The surface covered by the binder was largely helical, running from a polar, partly acidic patch, past several tyrosines, to a stretch rich in leucine, isoleucine and phenylalanine. It belonged to a DUF3937 domain-containing protein from Bacillaceae.

Target sequence: MEKLSKVLFWGGIAYFVIIALTNLDSTFHLNATQYVPEGEDPDPLRITEVINDVVYPAYNALILIALSYITKCFSKEEA

Starting minibinder, 75 residues: SRELRRERLIATHLAQTVLTAKIVDITLDYMAKELKEKAKGGGEEAEKEVEKKIKAVKDILSSPIIPQAIPILNQ

Backbone model:
């Protein structure tokens, strides 16, 4: 149970970092390579899209970190 | 082009949420089996208490997954 708690905690942190960076890279790349018809303006990158790229993986990572805490509590109860 | 970005975000987030839910389910099932095996010496009452605790945790953790999906569908 103690090893499982550590795996979940560090797994949650790694998950957040990897997914947040991937989401941000995809958003910026698609905005930079967007097709703009002649005579039209490019679509602006909205700050809410950038925020969501981080918030969604943060929410999932927090669930995993909460699970790591629960496994740690059960390990202490047995002892 | 904005529509395409939004569709990609929804699909990615849904896949991540499903994966997270599966990891939670697998972890809690493993914990339930380990705790029940140790509780066999404590009798039927001890096994029922372990099941109650695990069910309560599953209910708490699964609640955030459903609300997280609803805002995406409304975008």
């Amino acid at each position: 149970m103690e090893k499982l708690s550590k795996v979940l905690f560090w797994g949650g942190i790694a998950y957040f970092v990897i997914i947040a960076l991937t989401n941000l890279d995809s958003t910026f790349h698609l905005n930079a390579t967007q097709y703009v018809p002649e005579g039209e303006d490019p679509d602006p990158l909205r700050i809410t899209e950038v925020i969501n790229d981080v918030v969604y993986p943060a929410y999932n990572a927090l669930i995993l970190i909460a699970l790591s805490y629960i496994t740690k509590c059960f390990s202490k109860e047995e002892a | 082009s904005r529509e395409l970005r939004r569709e990609r975000l929804i699909a990615t987030h849904l896949a991540q949420t499903v994966l997270t839910a599966k990891i939670v389910d697998i972890t809690l099932d493993y914990m339930a089996k380990e705790l029940k095996e140790k509780a066999k010496g404590g009798g039927e009452e001890a096994e029922k208490e372990v099941e109650k605790k695990i069910k309560a945790v599953k209910d708490i953790l699964s609640s955030p997954i459903i609300p997280q999906a609803i805002p995406i569908l409304n975008q």

Each variant carried one or more swaps in the binder, chosen by a script and applied to the best design so far, the incumbent. Every effect was judged by comparing predicted interfaces, so structures and outcomes alike were computed rather than measured.

## Variant 1: position 68

The p.Gln68Asn swap shortened an amide side chain in helix 2. The starting design could not be placed reliably on the target, so the glutamine's contacts were unknown. The change was predicted to help binding, and the variant became the incumbent. The asparagine only grazed target Tyr59, too little to explain the gain.

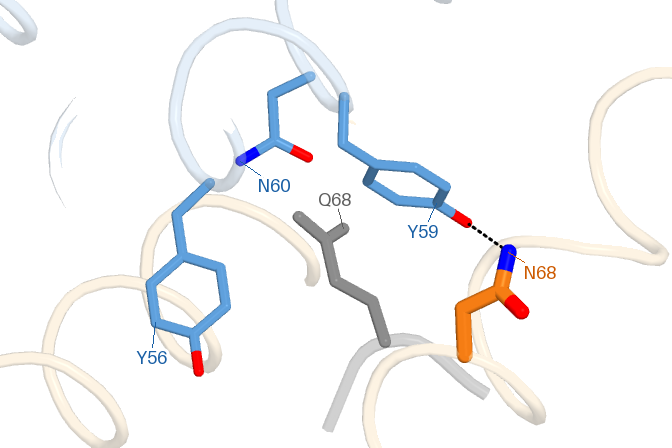
The p.Gln68Asn swap, with the old side chain in gray, the new one in orange, and target Tyr56, Tyr59 and Asn60 in blue. Here and below, any dashes link polar atoms that lie close in one sampled model; the discussion ignores those that don't recur across predictions.

## Variant 2: position 20

In helix 1, p.Thr20Val replaced a threonine that rested against target Ile63 and Leu64. Predicted binding resembled that of the incumbent, which was retained. Valine, with a methyl in place of the hydroxyl, kept both contacts and added target Asn60. Binder Leu35 reached target Glu78 while binder Ile23 left target Leu64, suggesting an even exchange of packing.

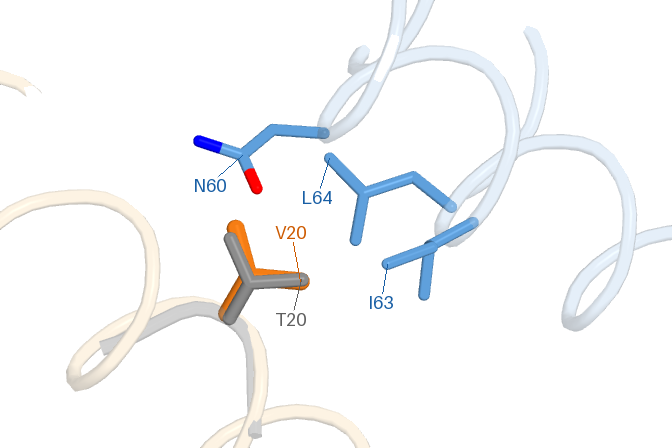
The p.Thr20Val swap beside target Asn60, Ile63 and Leu64.

## Variant 3: position 9

The p.Leu9Phe swap enlarged a helix 1 side chain lying against target Asn52 and Tyr56. The complex was expected to form about as readily as before, and leucine stayed. The ring touched the same residues, apparently adding little, although binder Arg5 gained packing and a hydrogen bond with target Thr27.

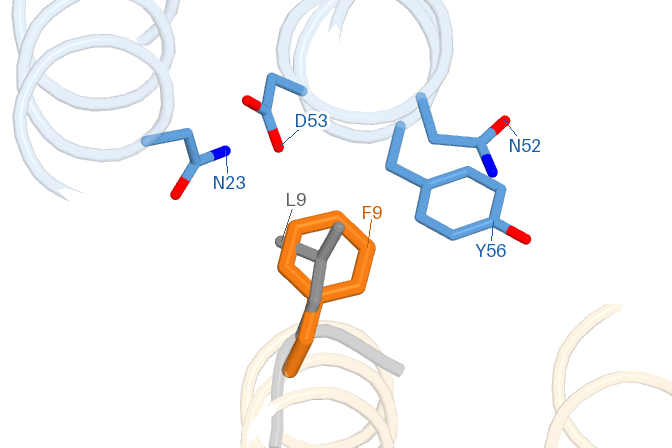
The p.Leu9Phe swap with target Asn23, Asn52, Asp53 and Tyr56.

## Variant 4: position 38

The p.Lys38Arg swap replaced a helix 1 lysine that packed and formed a salt bridge with target Glu78. When binding was modelled, the result was parity with the incumbent, and the swap was dropped. Arginine kept the packing without the bridge, which suggested that this ion pair contributed little.

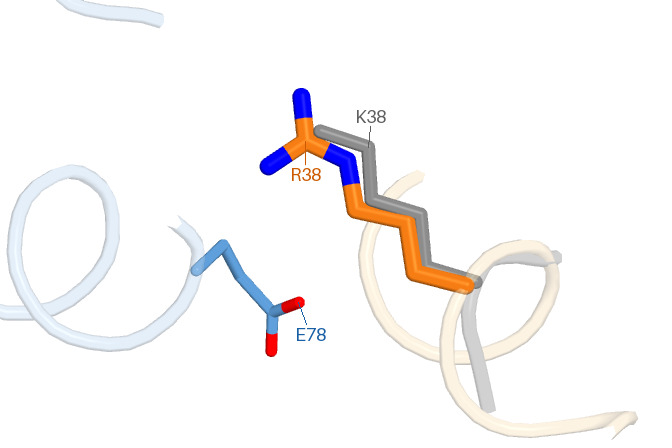
The p.Lys38Arg swap beside target Glu78.

## Variant 5: position 5

Early in helix 1, p.Arg5Tyr removed an arginine that touched target Leu30 and paired with target Glu49. The change was computed to be neutral for binding and was not kept. Tyrosine lay against target Ser26 and Leu30 and hydrogen-bonded to target Thr27, Asp53 and the Asn23 backbone. These contacts may simply have compensated for the lost salt bridge.

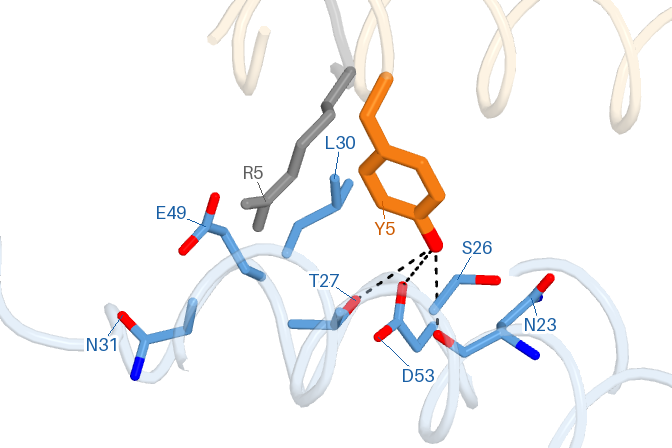
The p.Arg5Tyr swap among target Asn23, Ser26, Thr27, Leu30, Glu49 and Asp53.

## Variant 6: position 6

The p.Arg6Glu swap reversed a positive charge in helix 1 that sat near the like charge of target Arg46. Modelled binding was similar to that of the incumbent, which stood. Glutamate found no lasting partner on the target, and any repulsion it relieved had probably been weak.

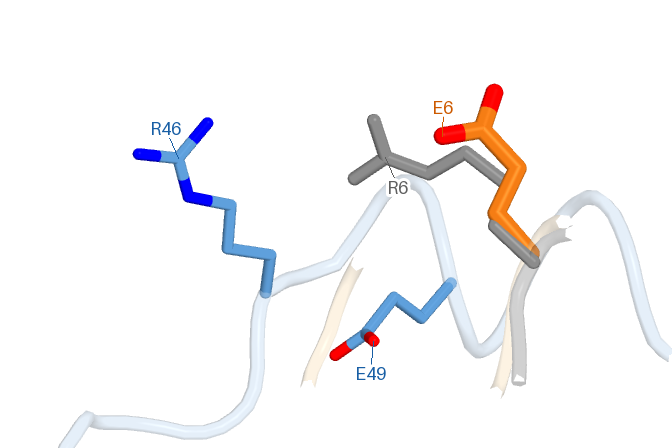
The p.Arg6Glu swap with target Arg46 and Glu49.

## Variant 7: position 57

In helix 2, p.Val57Glu replaced a valine packed against target Ile70. The complex was predicted to form less readily, and the variant was discarded. The binder no longer had a reliable placement, plausibly because a carboxylate is costly to strip of water and press against a hydrophobic surface.

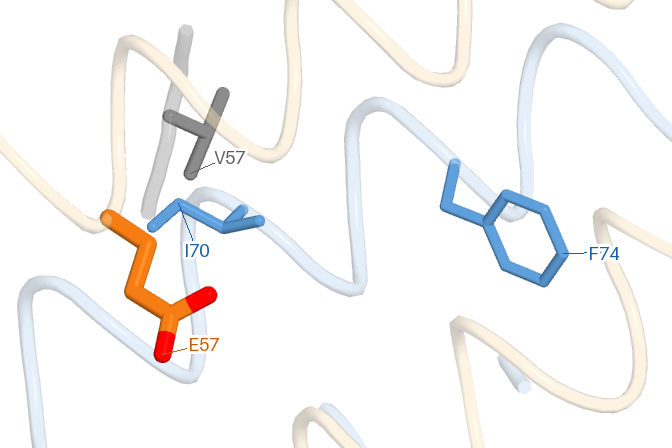
The p.Val57Glu swap with target Ile70 and Phe74.

## Variant 8: position 35

The p.Leu35Met swap altered a helix 1 residue touching target Met1 and Phe74. In predicted binding, the variant came out level with the incumbent and was set aside. Methionine held only target Phe74, while binder Val24 and Thr27 lost target Leu67 and Leu4, respectively. The interface appeared to tolerate this loosening.

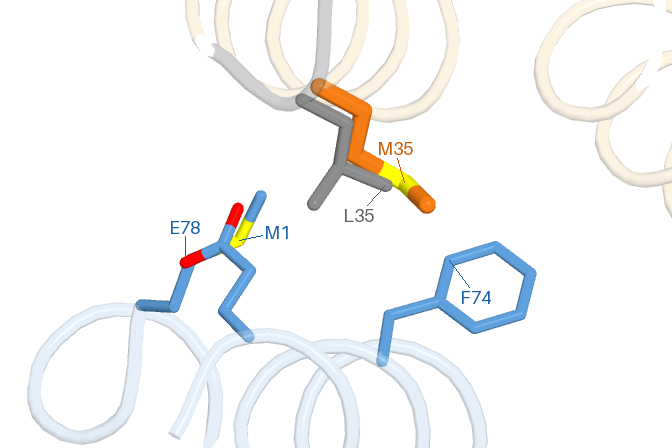
The p.Leu35Met swap with target Met1, Phe74 and Glu78.

## Variant 9: positions 2, 53, 64 and 67

This variant combined p.Arg2Pro in the opening loop with p.Lys53Arg, p.Pro64Leu and p.Pro67Phe in helix 2. Binder Arg2 had touched target Asp43 and the like-charged Arg46, hydrogen-bonded to the target Pro44 backbone and paired with target Glu49. Binder Lys53 had formed a salt bridge with target Glu77, the binder Pro64 backbone had bonded to target Tyr59, and binder Pro67 had lacked a regular partner.

Together the changes were predicted to help binding, and all were carried forward. Binder Pro2 merely brushed target Asp43, and binder Phe67 brushed target Tyr59. Binder Leu64 kept the backbone bond, while binder Arg53 kept the bridge and added packing on target Phe74. Elsewhere, binder Arg5 gained a hydrogen bond to target Asn31, and binder Leu9 shifted from target Tyr56 to Glu49. Reduced repulsion or added packing could have contributed, but no swap was isolated.

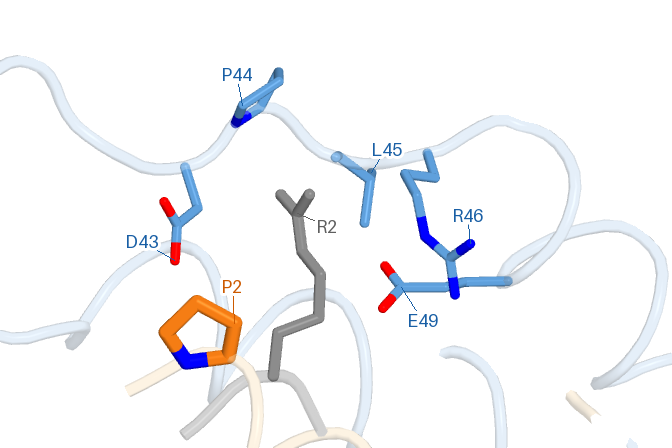
The p.Arg2Pro swap with target Asp43, Pro44, Arg46 and Glu49.

## Variant 10: positions 5, 30, 64 and 67

The swaps were p.Arg5Lys, p.Tyr30Ala, p.Leu64Phe and p.Phe67Tyr. In helix 1, the arginine had engaged target Asn31 and Glu49, and the tyrosine had covered target Leu4; both helix 2 residues had met target Tyr59. Predicted binding trailed that of the incumbent, and none was kept.

Lysine preserved the salt bridge to target Glu49 but not the hydrogen bond to Asn31. Binder Phe64 retained the backbone bond, binder Ala30 and Tyr67 made no persistent contact, and binder Thr20 lost its hydrogen bond to target Tyr15. Any of these losses might have mattered.

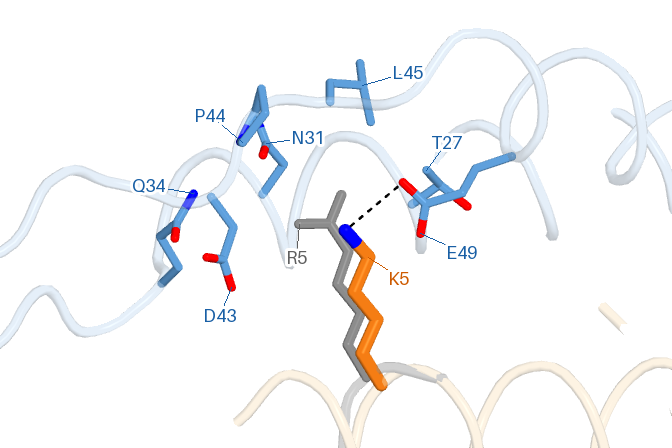
The p.Arg5Lys swap with target Asn31, Asp43, Pro44 and Glu49.

## Variant 11: position 20

The p.Thr20Val swap recurred, with the threonine now hydrogen-bonded to target Tyr15 as well as packed against target Asn60, Ile63 and Leu64. The complex was expected to form less readily, so threonine remained. Valine touched target Tyr15, Asn60 and Leu64 but could not make the hydrogen bond, and binder Gln16 lost its backbone bond to the same tyrosine. Unlike in variant 2, the hydroxyl had a target partner to lose, which may explain the difference.

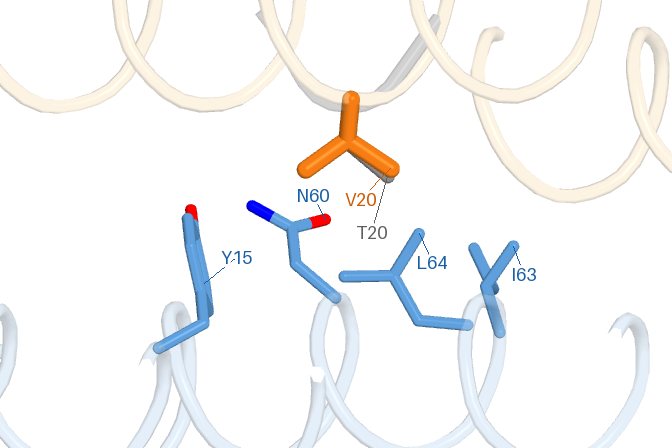
The p.Thr20Val swap with target Tyr15, Asn60, Ile63 and Leu64.

## Variant 12: positions 9, 35, 64 and 71

Here p.Leu9Ile and p.Leu35Phe in helix 1 joined p.Leu64Val and p.Pro71Phe in helix 2. Binder Leu9 had touched target Glu49, and binder Leu35 had touched target Met1, Phe74 and Glu78. The backbones of binder Leu64 and Pro71 had bonded to target Tyr59 and Tyr56, respectively. The computed result for binding was parity, and the incumbent stayed.

Both helix 1 replacements preserved their contacts. Binder Val64 and Phe71 lay against target Ile63 and Tyr56 without the backbone bonds. Gains elsewhere, including a hydrogen bond from binder Thr17 to target Asn60, perhaps offset the losses.

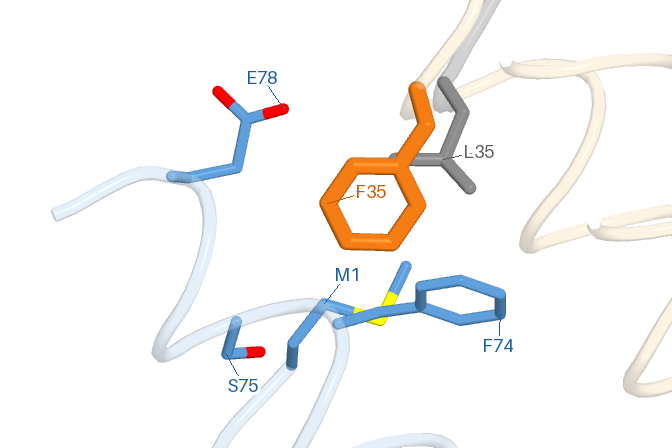
The p.Leu35Phe swap with target Met1, Phe74, Ser75 and Glu78.

## Variant 13: positions 28, 35, 54 and 68

This variant carried p.Leu28Met and p.Leu35Met in helix 1, with p.Ile54Leu and p.Asn68Arg in helix 2. Binder Leu28, Ile54 and Asn68 had rested on target Leu67, Phe74 and Tyr59, respectively, and binder Leu35 on target Met1, Phe74 and Glu78. The combination was predicted to hurt binding severely and was rejected.

Binder Met28 scarcely reached target Leu67, and binder Met35 lost target Glu78, although binder Leu54 held its contact. Binder Arg68 extended onto target Tyr56, which lost its contacts with binder Pro71 and Ile72. Thinner packing and an intruding arginine were both plausible causes; p.Leu35Met alone had been tolerated in an earlier incumbent.

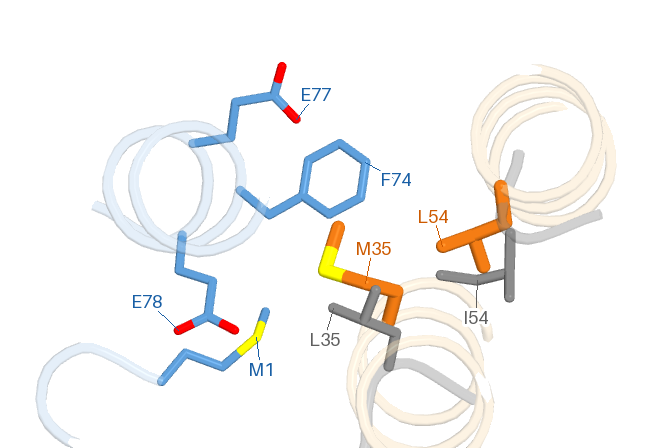
The p.Leu35Met and p.Ile54Leu swaps with target Met1, Phe74, Glu77 and Glu78.

## Variant 14: position 19

The p.Leu19Phe swap replaced a helix 1 leucine that only skimmed target Tyr15. Predicted binding surpassed that of the incumbent, and the variant took its place. Phenylalanine settled against the tyrosine, its broader aromatic surface probably filling a gap that leucine had left.

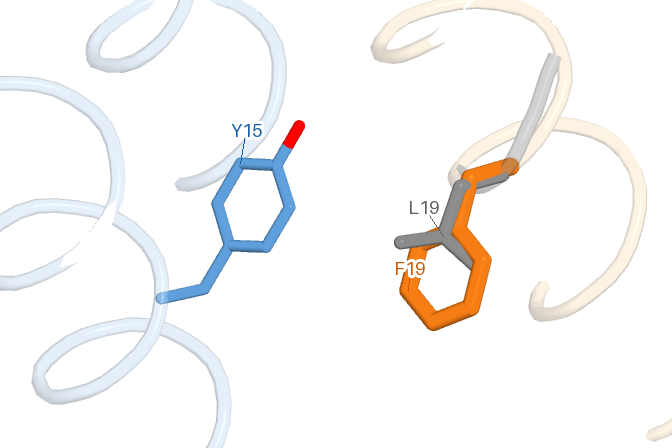
The p.Leu19Phe swap beside target Tyr15.

## Variant 15: position 64

The p.Leu64Ile swap changed a helix 2 residue whose backbone bonded to target Tyr59. The modelled complex was expected to form less readily, and leucine was retained. Isoleucine kept the bond and added packing against target Tyr59 and Ile63, so the contacts did not explain the loss.

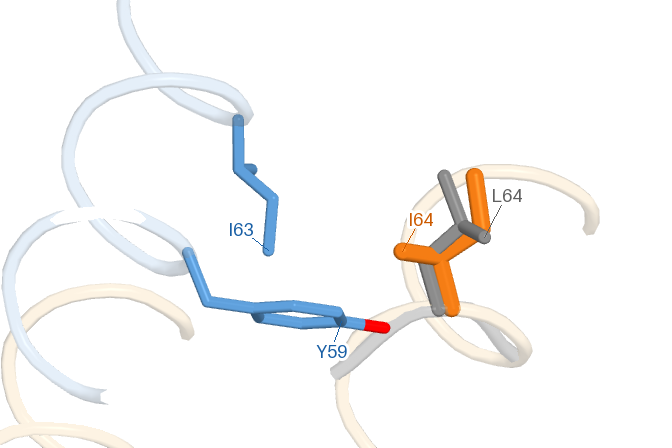
The p.Leu64Ile swap with target Tyr59 and Ile63.

## Variant 16: positions 20 and 26

In helix 1, p.Thr20Val was paired with p.Ile26Ala. The threonine touched target Asn60, Ile63 and Leu64 but no longer bonded to target Tyr15, and the isoleucine had no consistent target contact. When binding was modelled, the result was a gain over the incumbent, and both swaps were adopted.

Valine packed against target Tyr15, Asn60 and Leu64, alanine stayed clear of the target, and binder Thr17 gained a hydrogen bond to target Asn60. Removing the hydroxyl presumably cost less once its bond was gone, but the gain could not be assigned to either swap.

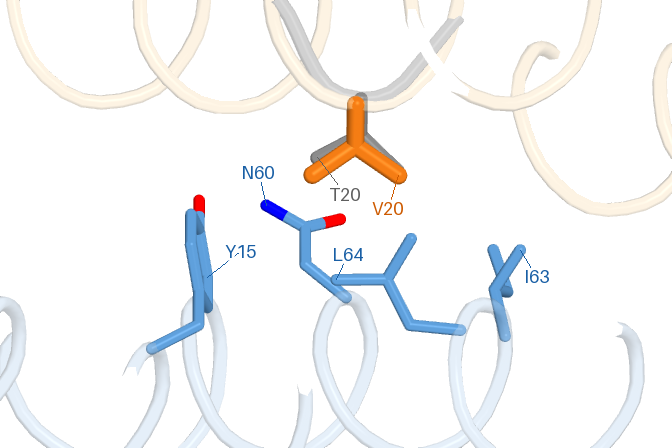
The p.Thr20Val swap among target Tyr15, Asn60, Ile63 and Leu64.

## Variant 17: position 9

The p.Leu9Phe swap returned, with the leucine now lying against target Glu49. The change was predicted to hurt binding and was dropped. The ring lay on target Asn52 and Tyr56, while binder His13 lost its packing on target Asn52 and its hydrogen bond to target Asp53. Binder Gln16 also lost its backbone bond to target Tyr15. These losses, absent in variant 3, apparently outweighed gains such as a salt bridge between binder Arg8 and target Glu49.

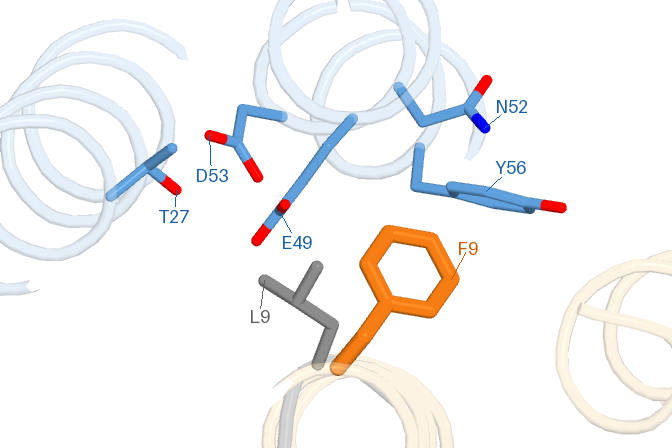
The p.Leu9Phe swap with target Glu49, Asn52, Asp53 and Tyr56.

## Variant 18: positions 3 and 8

The p.Glu3Pro swap in the opening loop accompanied p.Arg8His in helix 1. The glutamate had no stable target contact, and the arginine leaned on target Leu30. Computed binding exceeded that of the incumbent, and both swaps were kept.

Histidine retained the packing and added a hydrogen bond to target Ser26, while binder Arg5 gained a salt bridge with target Asp43. Proline remained off the target but may have stiffened the loop. The two contributions could not be separated.

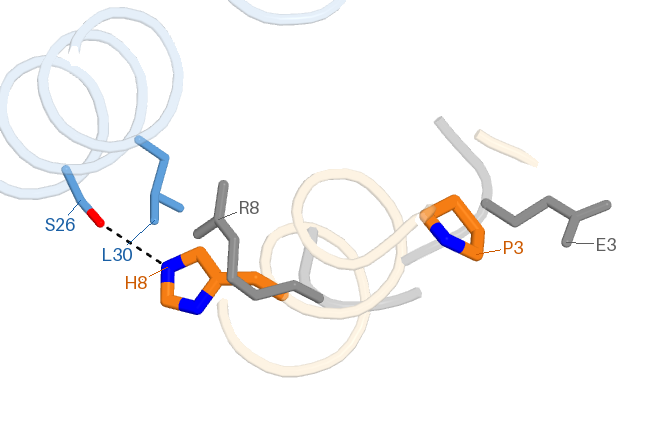
The p.Arg8His and p.Glu3Pro swaps with target Ser26 and Leu30.

## Variant 19: position 75

At the binder's C-terminus, p.Gln75Phe replaced a glutamine hydrogen-bonded to target Asn52. The complex was predicted to form far less readily, and the incumbent stood. Phenylalanine found no settled contact, and new contacts by binder Phe67 and Asn68 did not compensate. The glutamine may have anchored the end of the chain, although one bond seemed an incomplete explanation for so large a loss.

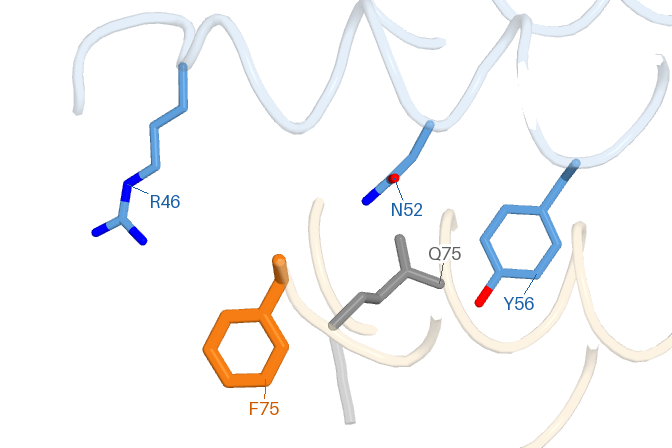
The p.Gln75Phe swap with target Arg46, Asn52 and Tyr56.

## What the predictions favored

The best design was variant 18: SPPLRREHLIATHLAQTVFVAKIVDATLDYMAKELKEKAKGGGEEAEKEVEKRIKAVKDILSSLIIFNAIPILNQ

It carried p.Arg2Pro, p.Glu3Pro, p.Arg8His, p.Leu19Phe, p.Thr20Val, p.Ile26Ala, p.Lys53Arg, p.Pro64Leu, p.Pro67Phe and p.Gln68Asn. Its predicted binding was far better than that of the start, and its interface was modelled with confidence.

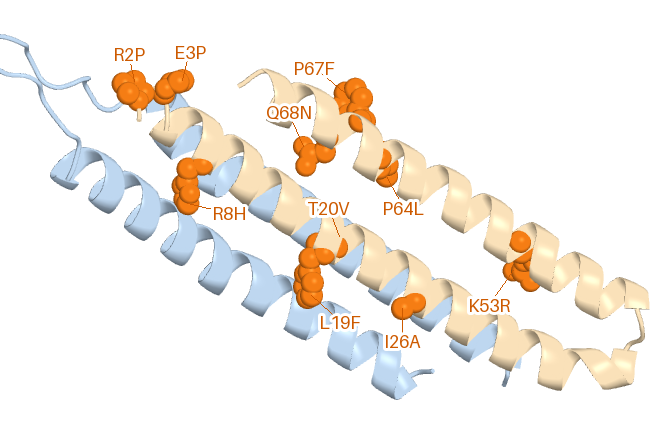
The whole final complex, with the target in pale blue, the binder in pale orange, and side chains that differ from the start as orange spheres.

On the target's polar patch, the predictions favored binder side chains able to make hydrogen bonds and salt bridges. Binder Arg5 engaged target Asn31, Asp43 and Glu49, though tyrosine had done about as well there early on. Binder His8, His13 and Gln75 bonded to target Ser26, Asp53 and Asn52, respectively.

In the middle, they favored an aromatic ring at binder position 19 against target Tyr15, and a compact residue at position 20, where the choice of threonine or valine depended on context. Binder Gln16 and Thr17 supplied hydrogen bonds to target Asn23 and Asn60. Helix 2 met target Tyr59 and Tyr56 through backbone bonds at positions 64 and 71, with asparagine preferred to glutamine at 68.

Along the hydrophobic stretch, nonpolar side chains at binder positions 24, 28, 31, 35, 54 and 57 covered target Leu67, Ile70 and Phe74, with binder Arg53 pairing with target Glu77 alongside. Several of these positions were never varied alone, so their roles were inferred from the modelled contacts.

The predictions disfavored a negative charge at binder position 57, isoleucine in place of leucine at 64 and, most strongly among single swaps, phenylalanine in place of the terminal glutamine. Phenylalanine at position 9 was neutral at best. Added bulk was favored where it completed a marginal contact, and was generally disfavored where it came at the expense of existing hydrogen bonds.